# Refining a minibinder against a Pedobacter ECF sigma factor

The target was an RNA polymerase sigma-70 factor of the ECF subfamily, from Pedobacter.

Target sequence: MASVLTDITNLQSAVAKNADEAAYRKLFILFHTPVIRFANTIVHSEELAEELYADAMMKIWLMGPKLEQVIDLRVYLFTLVKNSAFNHLKKHKGRSFVGLDDLELIPQGSATPIEHLIEKELQLNLNKAVDMLPPKCQMVYRLIKNEGFSYKEVSEILSISTNTIEGHMTNALKKITLYMRQHLDL

Starting binder sequence: MKIKSLSEIEEWGDELLKLLKLYQKFKEGGKAEEIIKELEELEKKVTNPQAKKAIRFFLSIIRKSLN

All structures and binding effects described here were predicted by computation, and none was measured.

## Leucines along the first helix

Round 1 made two mutations in the binder's first helix, L6W and L19F, and the result was expected to be a much weaker binder than the start. W6 lay against target I29 as the leucine had, while F19 pressed on target M58, which L19 had only grazed. Binder Q24 gained contact with target L62, but binder Q50 lost its hydrogen bond to the backbone of target E47. The larger rings may have shifted the binder, though neither could be blamed alone.

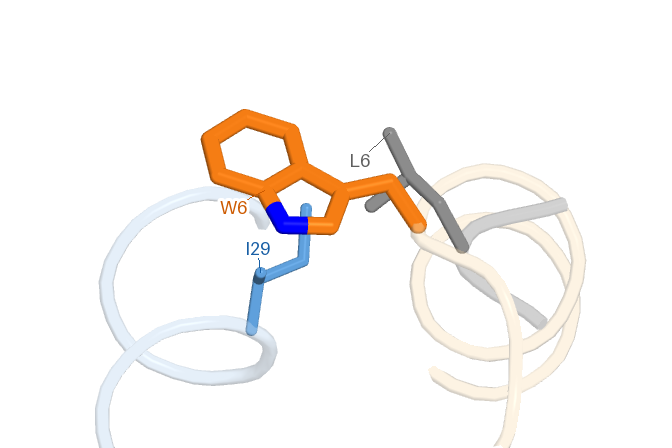
L6W beside target I29, with the old side chain in gray, the new one in orange and the target in blue. Here and below, any dashes link polar atoms that lie close in one sampled model; the description keeps to bonds found in a majority of the models.

Round 2 returned to the start and paired L16V with A54M in the third helix. This too was expected to bind far more weakly. Binder L16 had touched target F28 and A54, whereas the shorter valine reached only F28. The new methionine touched target A54 as well as M58, and binder I9 lost target F28. Bulk added on one helix apparently could not replace bulk removed from the other.

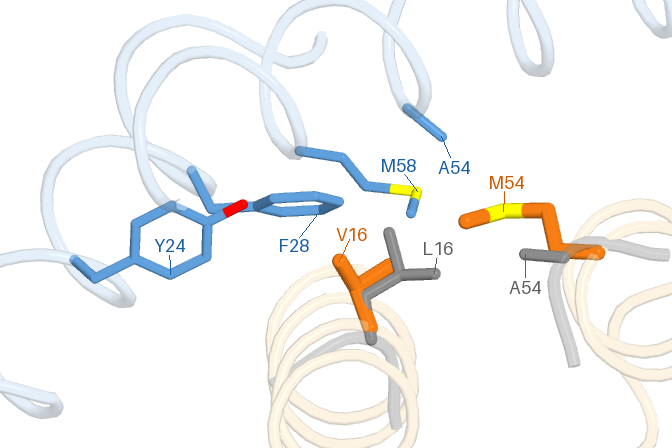
L16V and A54M with target Y24, F28, A54 and M58.

In round 3, L16K and L20I gave a design predicted to be a much weaker binder. It could not be placed reliably on the target, so its contacts were unknown. The original leucines had covered a nonpolar surface made of target F28, A54, M58, W61 and L62. Burying a charged lysine there would probably be costly, but this round did not separate the two mutations.

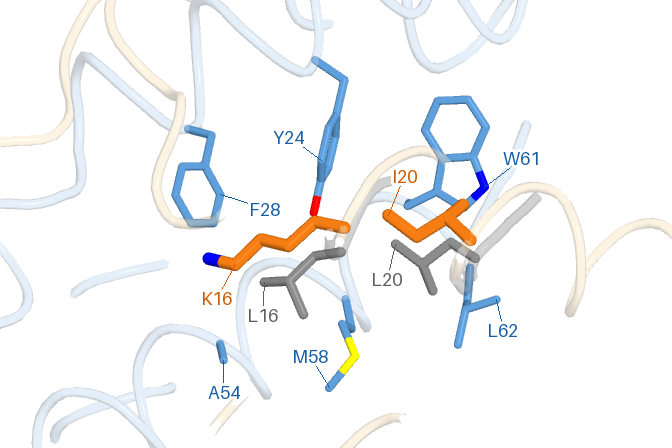
L16K and L20I, laid onto the earlier design's pose, with target Y24, F28, A54, M58, W61 and L62.

Round 4 tried L17V alone, and expected binding fell sharply. Binder L17 had nestled against target E21, Y24 and W61, while the valine variant had no dependable bound arrangement. Valine is shorter and less suited to a helix, so a site fitted to leucine's shape could plausibly reject it.

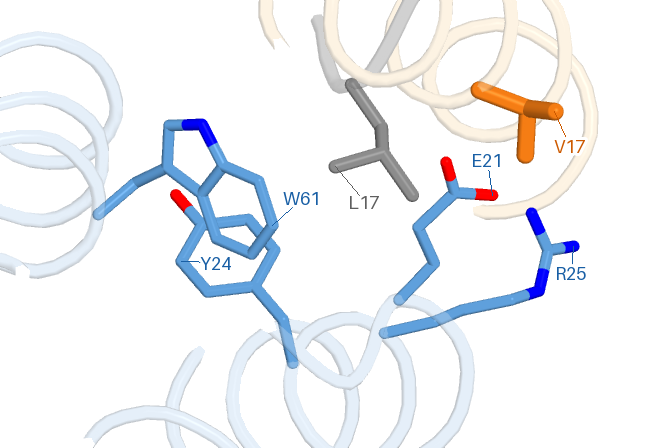
L17V with target E21, Y24, R25 and W61.

## The target's acidic patch

Round 5 introduced Q50R in the third helix, producing what was expected to be a far weaker binder than the start. The glutamine had hydrogen-bonded to the backbone of target E47 and rested against target E50 and E51. Arginine formed a salt bridge with E50 but gave up the other two residues, and binder W12 lost target H32, I36 and E50. A complementary charge seemingly did not repay that disruption.

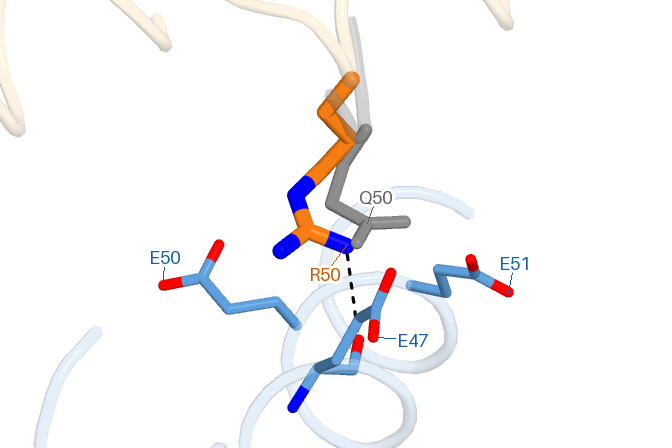
Q50R with target E47, E50 and E51.

Round 6 combined M1K and Q50N, and much weaker binding was again predicted. Binder M1 had lain against target T33, I36 and R37, whereas lysine met target E46. Asparagine, one carbon shorter than glutamine, only brushed target E47 and E50 and lacked the backbone hydrogen bond. Binder K2, L6 and W12 also lost contacts. Both replacements at position 50 suggested that glutamine's geometry mattered, although M1K may have contributed here.

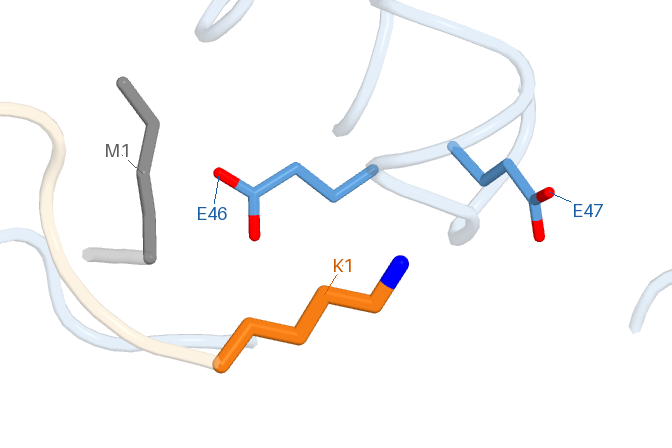
M1K with target E46 and E47, the old binder laid onto the new pose.

## Around target L62 and F28

Round 7 tested Y23Q in the first helix with F58Y in the third, and the variant was expected to bind about as well as the start. Binder Y23 had leaned on target L62, which glutamine scarcely reached. Binder F58 had grazed target M58, while tyrosine made no lasting contact. Binder K4 and A54 lost contacts too, all at little apparent net cost. Neither mutation was kept.

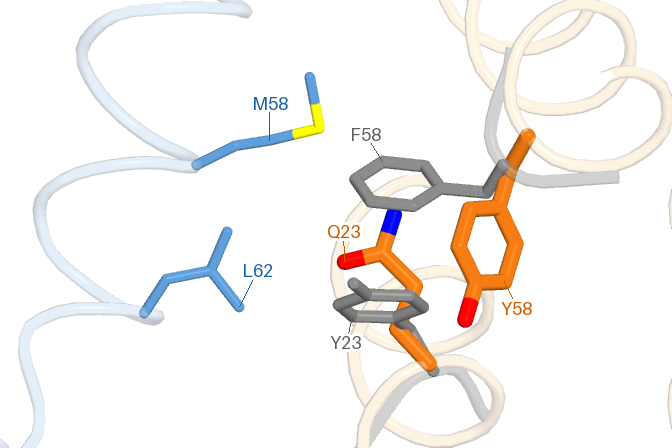
Y23Q and F58Y with target M58 and L62.

Round 8 placed G13Q in the first helix, giving a much weaker predicted binder. Glycine had sat just within reach of target F28, and with glutamine no trustworthy complex emerged. A residue with little contact can still mark a close approach between helices, and there was probably no room for a long polar side chain.

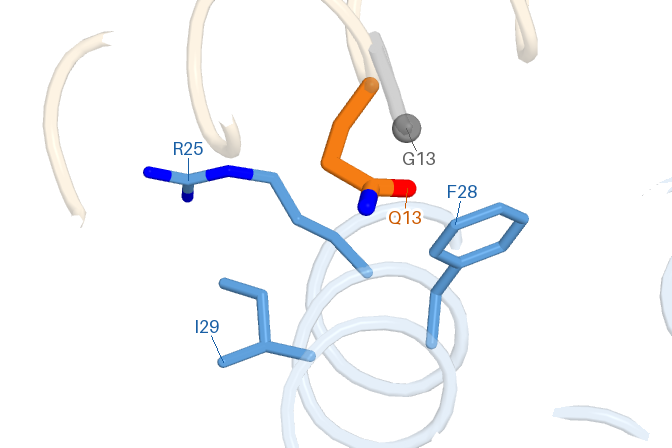
G13Q with target R25, F28 and I29.

## Charged positions and the periphery

With K53R in the third helix, the design of round 9 was expected to be a stronger binder than the start. Lysine had lain against target E51 and formed a salt bridge with it. Arginine preserved both interactions and added a bridge to target D55, probably because its broad guanidinium group could serve both carboxylates. This became the best design so far.

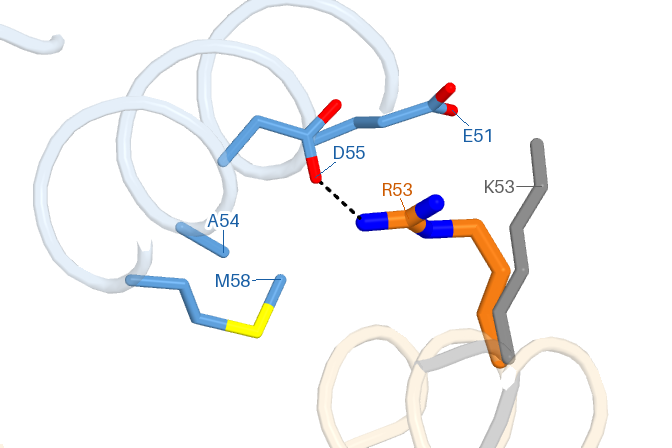
K53R with target E51, A54, D55 and M58.

Round 10 added I3E in the N-terminal loop and I61T in the third helix, and predicted binding strengthened again. Neither position held a persistent target contact before or after. Binder M1 actually lost target I36 and R37, and binder K2 lost its backbone hydrogen bond to target E46. The contacts did not explain the gain. Both mutations joined K53R in the best design so far.

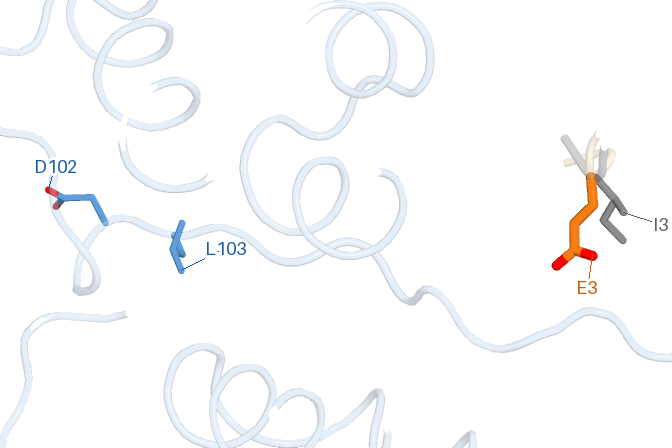
I3E with target D102 and L103.

Round 11 made K37A in the second helix, leaving expected binding about level with the best design so far. Neither lysine nor alanine engaged the target, consistent with a position outside the interface, and the mutation was dropped.

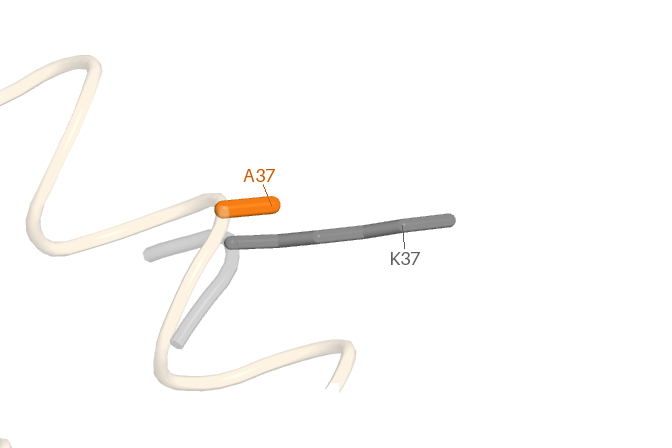
K37A, with no target residue near enough to be drawn.

## The hydrophobic face and its surroundings

Round 12 tried L17F, which was expected to make a much weaker binder. Leucine had contacted target E21, Y24, R25 and W61 in the best design so far. Phenylalanine kept all but R25, and binder R53 lost its bridge to target D55. Since valine had also fared badly, the site appeared to need leucine's shape as well as its nonpolar character.

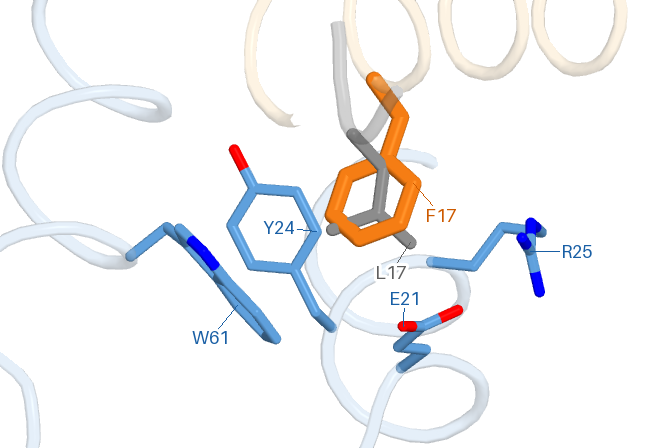
L17F with target E21, Y24, R25 and W61.

Round 13 brought I9R and L20V into the first helix, and a weaker binder was predicted. Arginine retained target I29 and H32 and hydrogen-bonded to the I29 backbone, but lost isoleucine's contact with target F28. V20 kept leucine's partners. Binder E3 gained a salt bridge to target R37, while binder L6 lost target I29 and binder W12 lost target H32 and I36. The lost packing may have outweighed the new polar bonds.

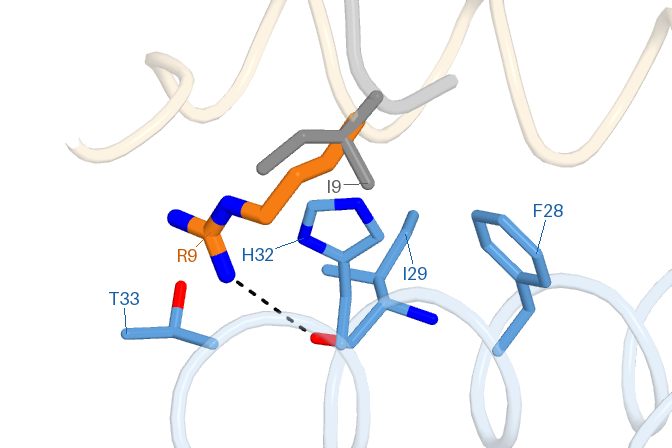
I9R with target F28, I29, H32 and T33.

F57M, in round 14, was expected to leave binding essentially unchanged. This third-helix position made no sustained target contact with either side chain, and phenylalanine was retained.

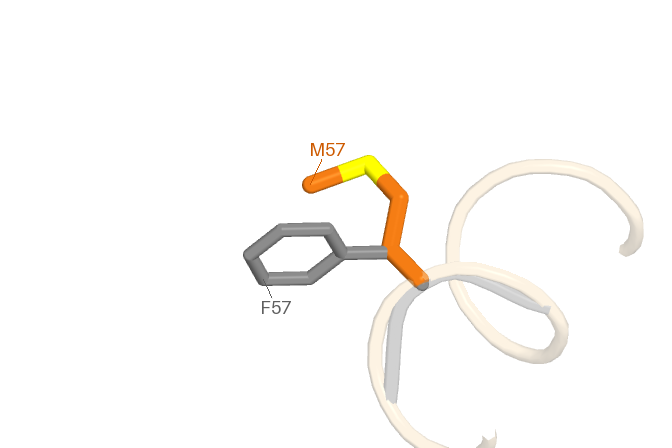
F57M, with no target residue close enough to show.

Round 15 coupled I9L with G13A, for a predicted binder of similar strength to the best design so far. Leucine held target I29 and H32 but lost F28, while alanine settled against target R25 and F28. Binder E10 switched from target I29 to R25, and binder W12 and L17 lost target Y53 and R25, respectively. Position 13 thus seemed to have room for a methyl group, although opposing effects might have cancelled. The pair was not carried forward.

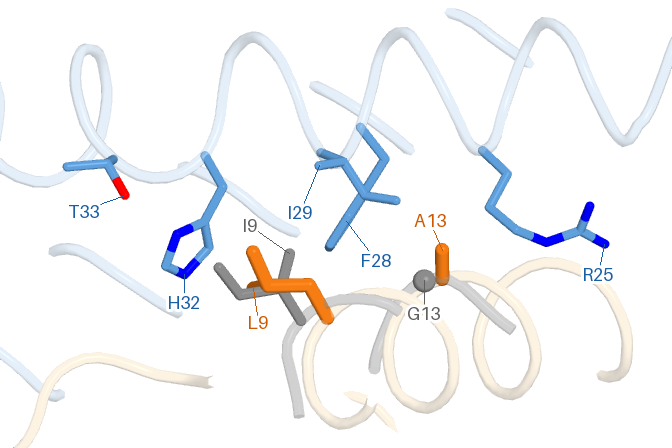
I9L and G13A with target R25, F28, I29, H32 and T33.

## The N-terminal loop

Round 16 tested K4Y, and the variant was expected to be neither a clearly stronger nor a weaker binder. Tyrosine replaced lysine's salt bridge to target E50 with a hydrogen bond and lay against target H32 and E50. Binder M1 and K2 also recovered the contacts lost in round 10. These loop contacts apparently added little, so K4 stayed.

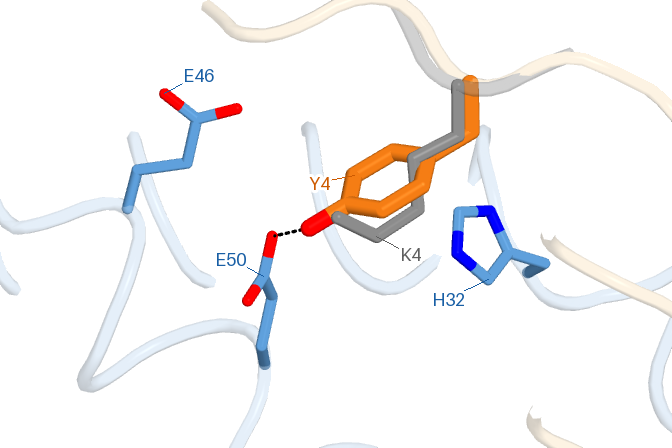
K4Y with target H32, E46 and E50.

## Around target M58

Round 17 examined L20I on its own, and a far weaker binder was expected. Isoleucine still touched target M58, W61 and L62. Binder Q24 gained target L62 and binder R53 bridged to target E47, but binder W12 lost target H32, I36 and E50. A similar loss had accompanied valine in round 13, suggesting that branching next to the backbone at position 20 altered how the whole helix sat.

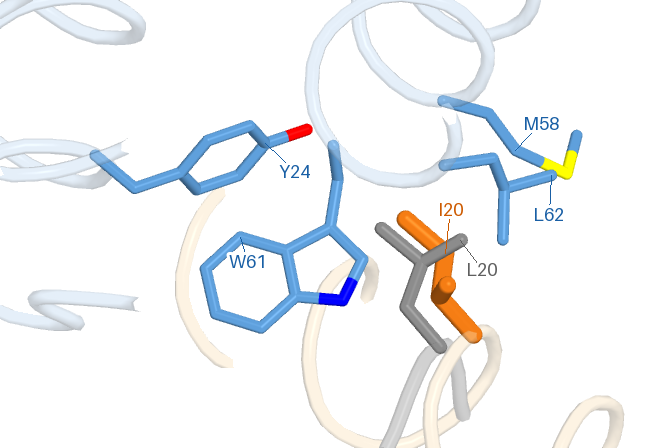
L20I with target Y24, M58, W61 and L62.

Round 18 made A54G in the binder's third helix, and expected binding dropped steeply. Alanine's methyl group had rested on target M58, and glycine offered no replacement. Glycine's flexibility may also have destabilized the helix.

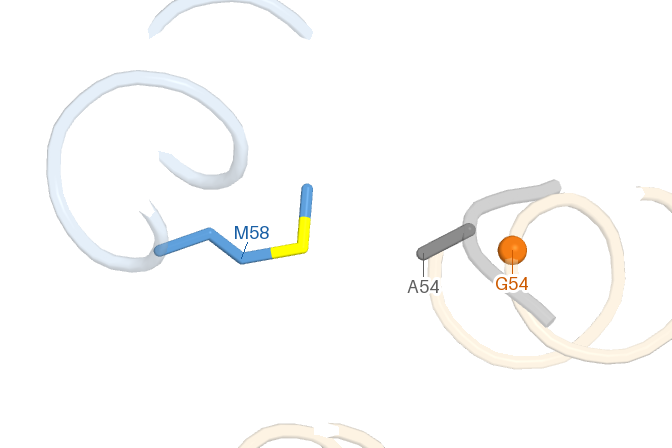
Binder mutation A54G with target M58.

## What this target wants from a binder

The best design overall came from round 10. It carried I3E, K53R and I61T, had a confidently modelled interface, and was expected to be a much stronger binder than the start.

Final binder sequence: MKEKSLSEIEEWGDELLKLLKLYQKFKEGGKAEEIIKELEELEKKVTNPQAKRAIRFFLSTIRKSLN

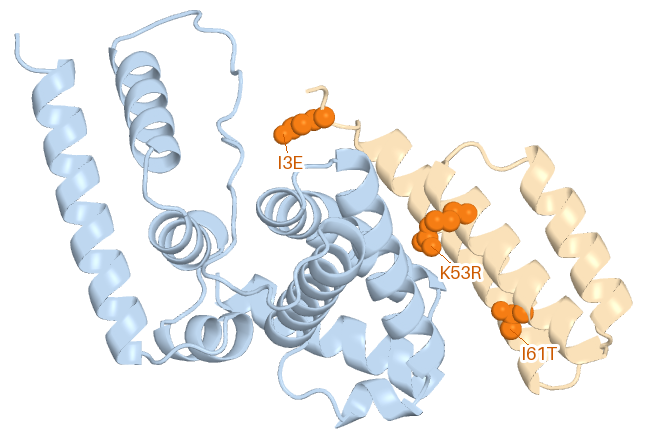
The whole final complex, with the target in pale blue, the binder in pale orange and the side chains that differ from the start as orange spheres.

The predictions favored a closely fitted nonpolar face on the binder's first helix. Binder I9, W12 and L16 gathered around target F28, L17 lay against target Y24 and W61, and L20 covered target M58, W61 and L62. Leucine was preferred at 17 and 20, and probably at 16, which changed only alongside other positions. W12 was never mutated, but several predicted losses coincided with its parting from target H32. Small residues suited the close approaches: glycine or perhaps alanine at binder position 13, and alanine at 54.

At the target's acidic patch, the predictions favored binder Q50 for its hydrogen bond to the backbone of target E47, and binder R53 for its bridges to target E51 and D55. Binder D14, K21 and Q24 made polar links to target R25, E21 and W61, though their importance went untested. Binder E3 and T61 helped as a pair, for reasons the contacts did not reveal.

The changes to avoid, on these predictions, were shrinking or enlarging binder L17, branching next to the backbone at 20, a long side chain at 13, glycine at 54, and gaining a salt bridge at the expense of the packing around W12.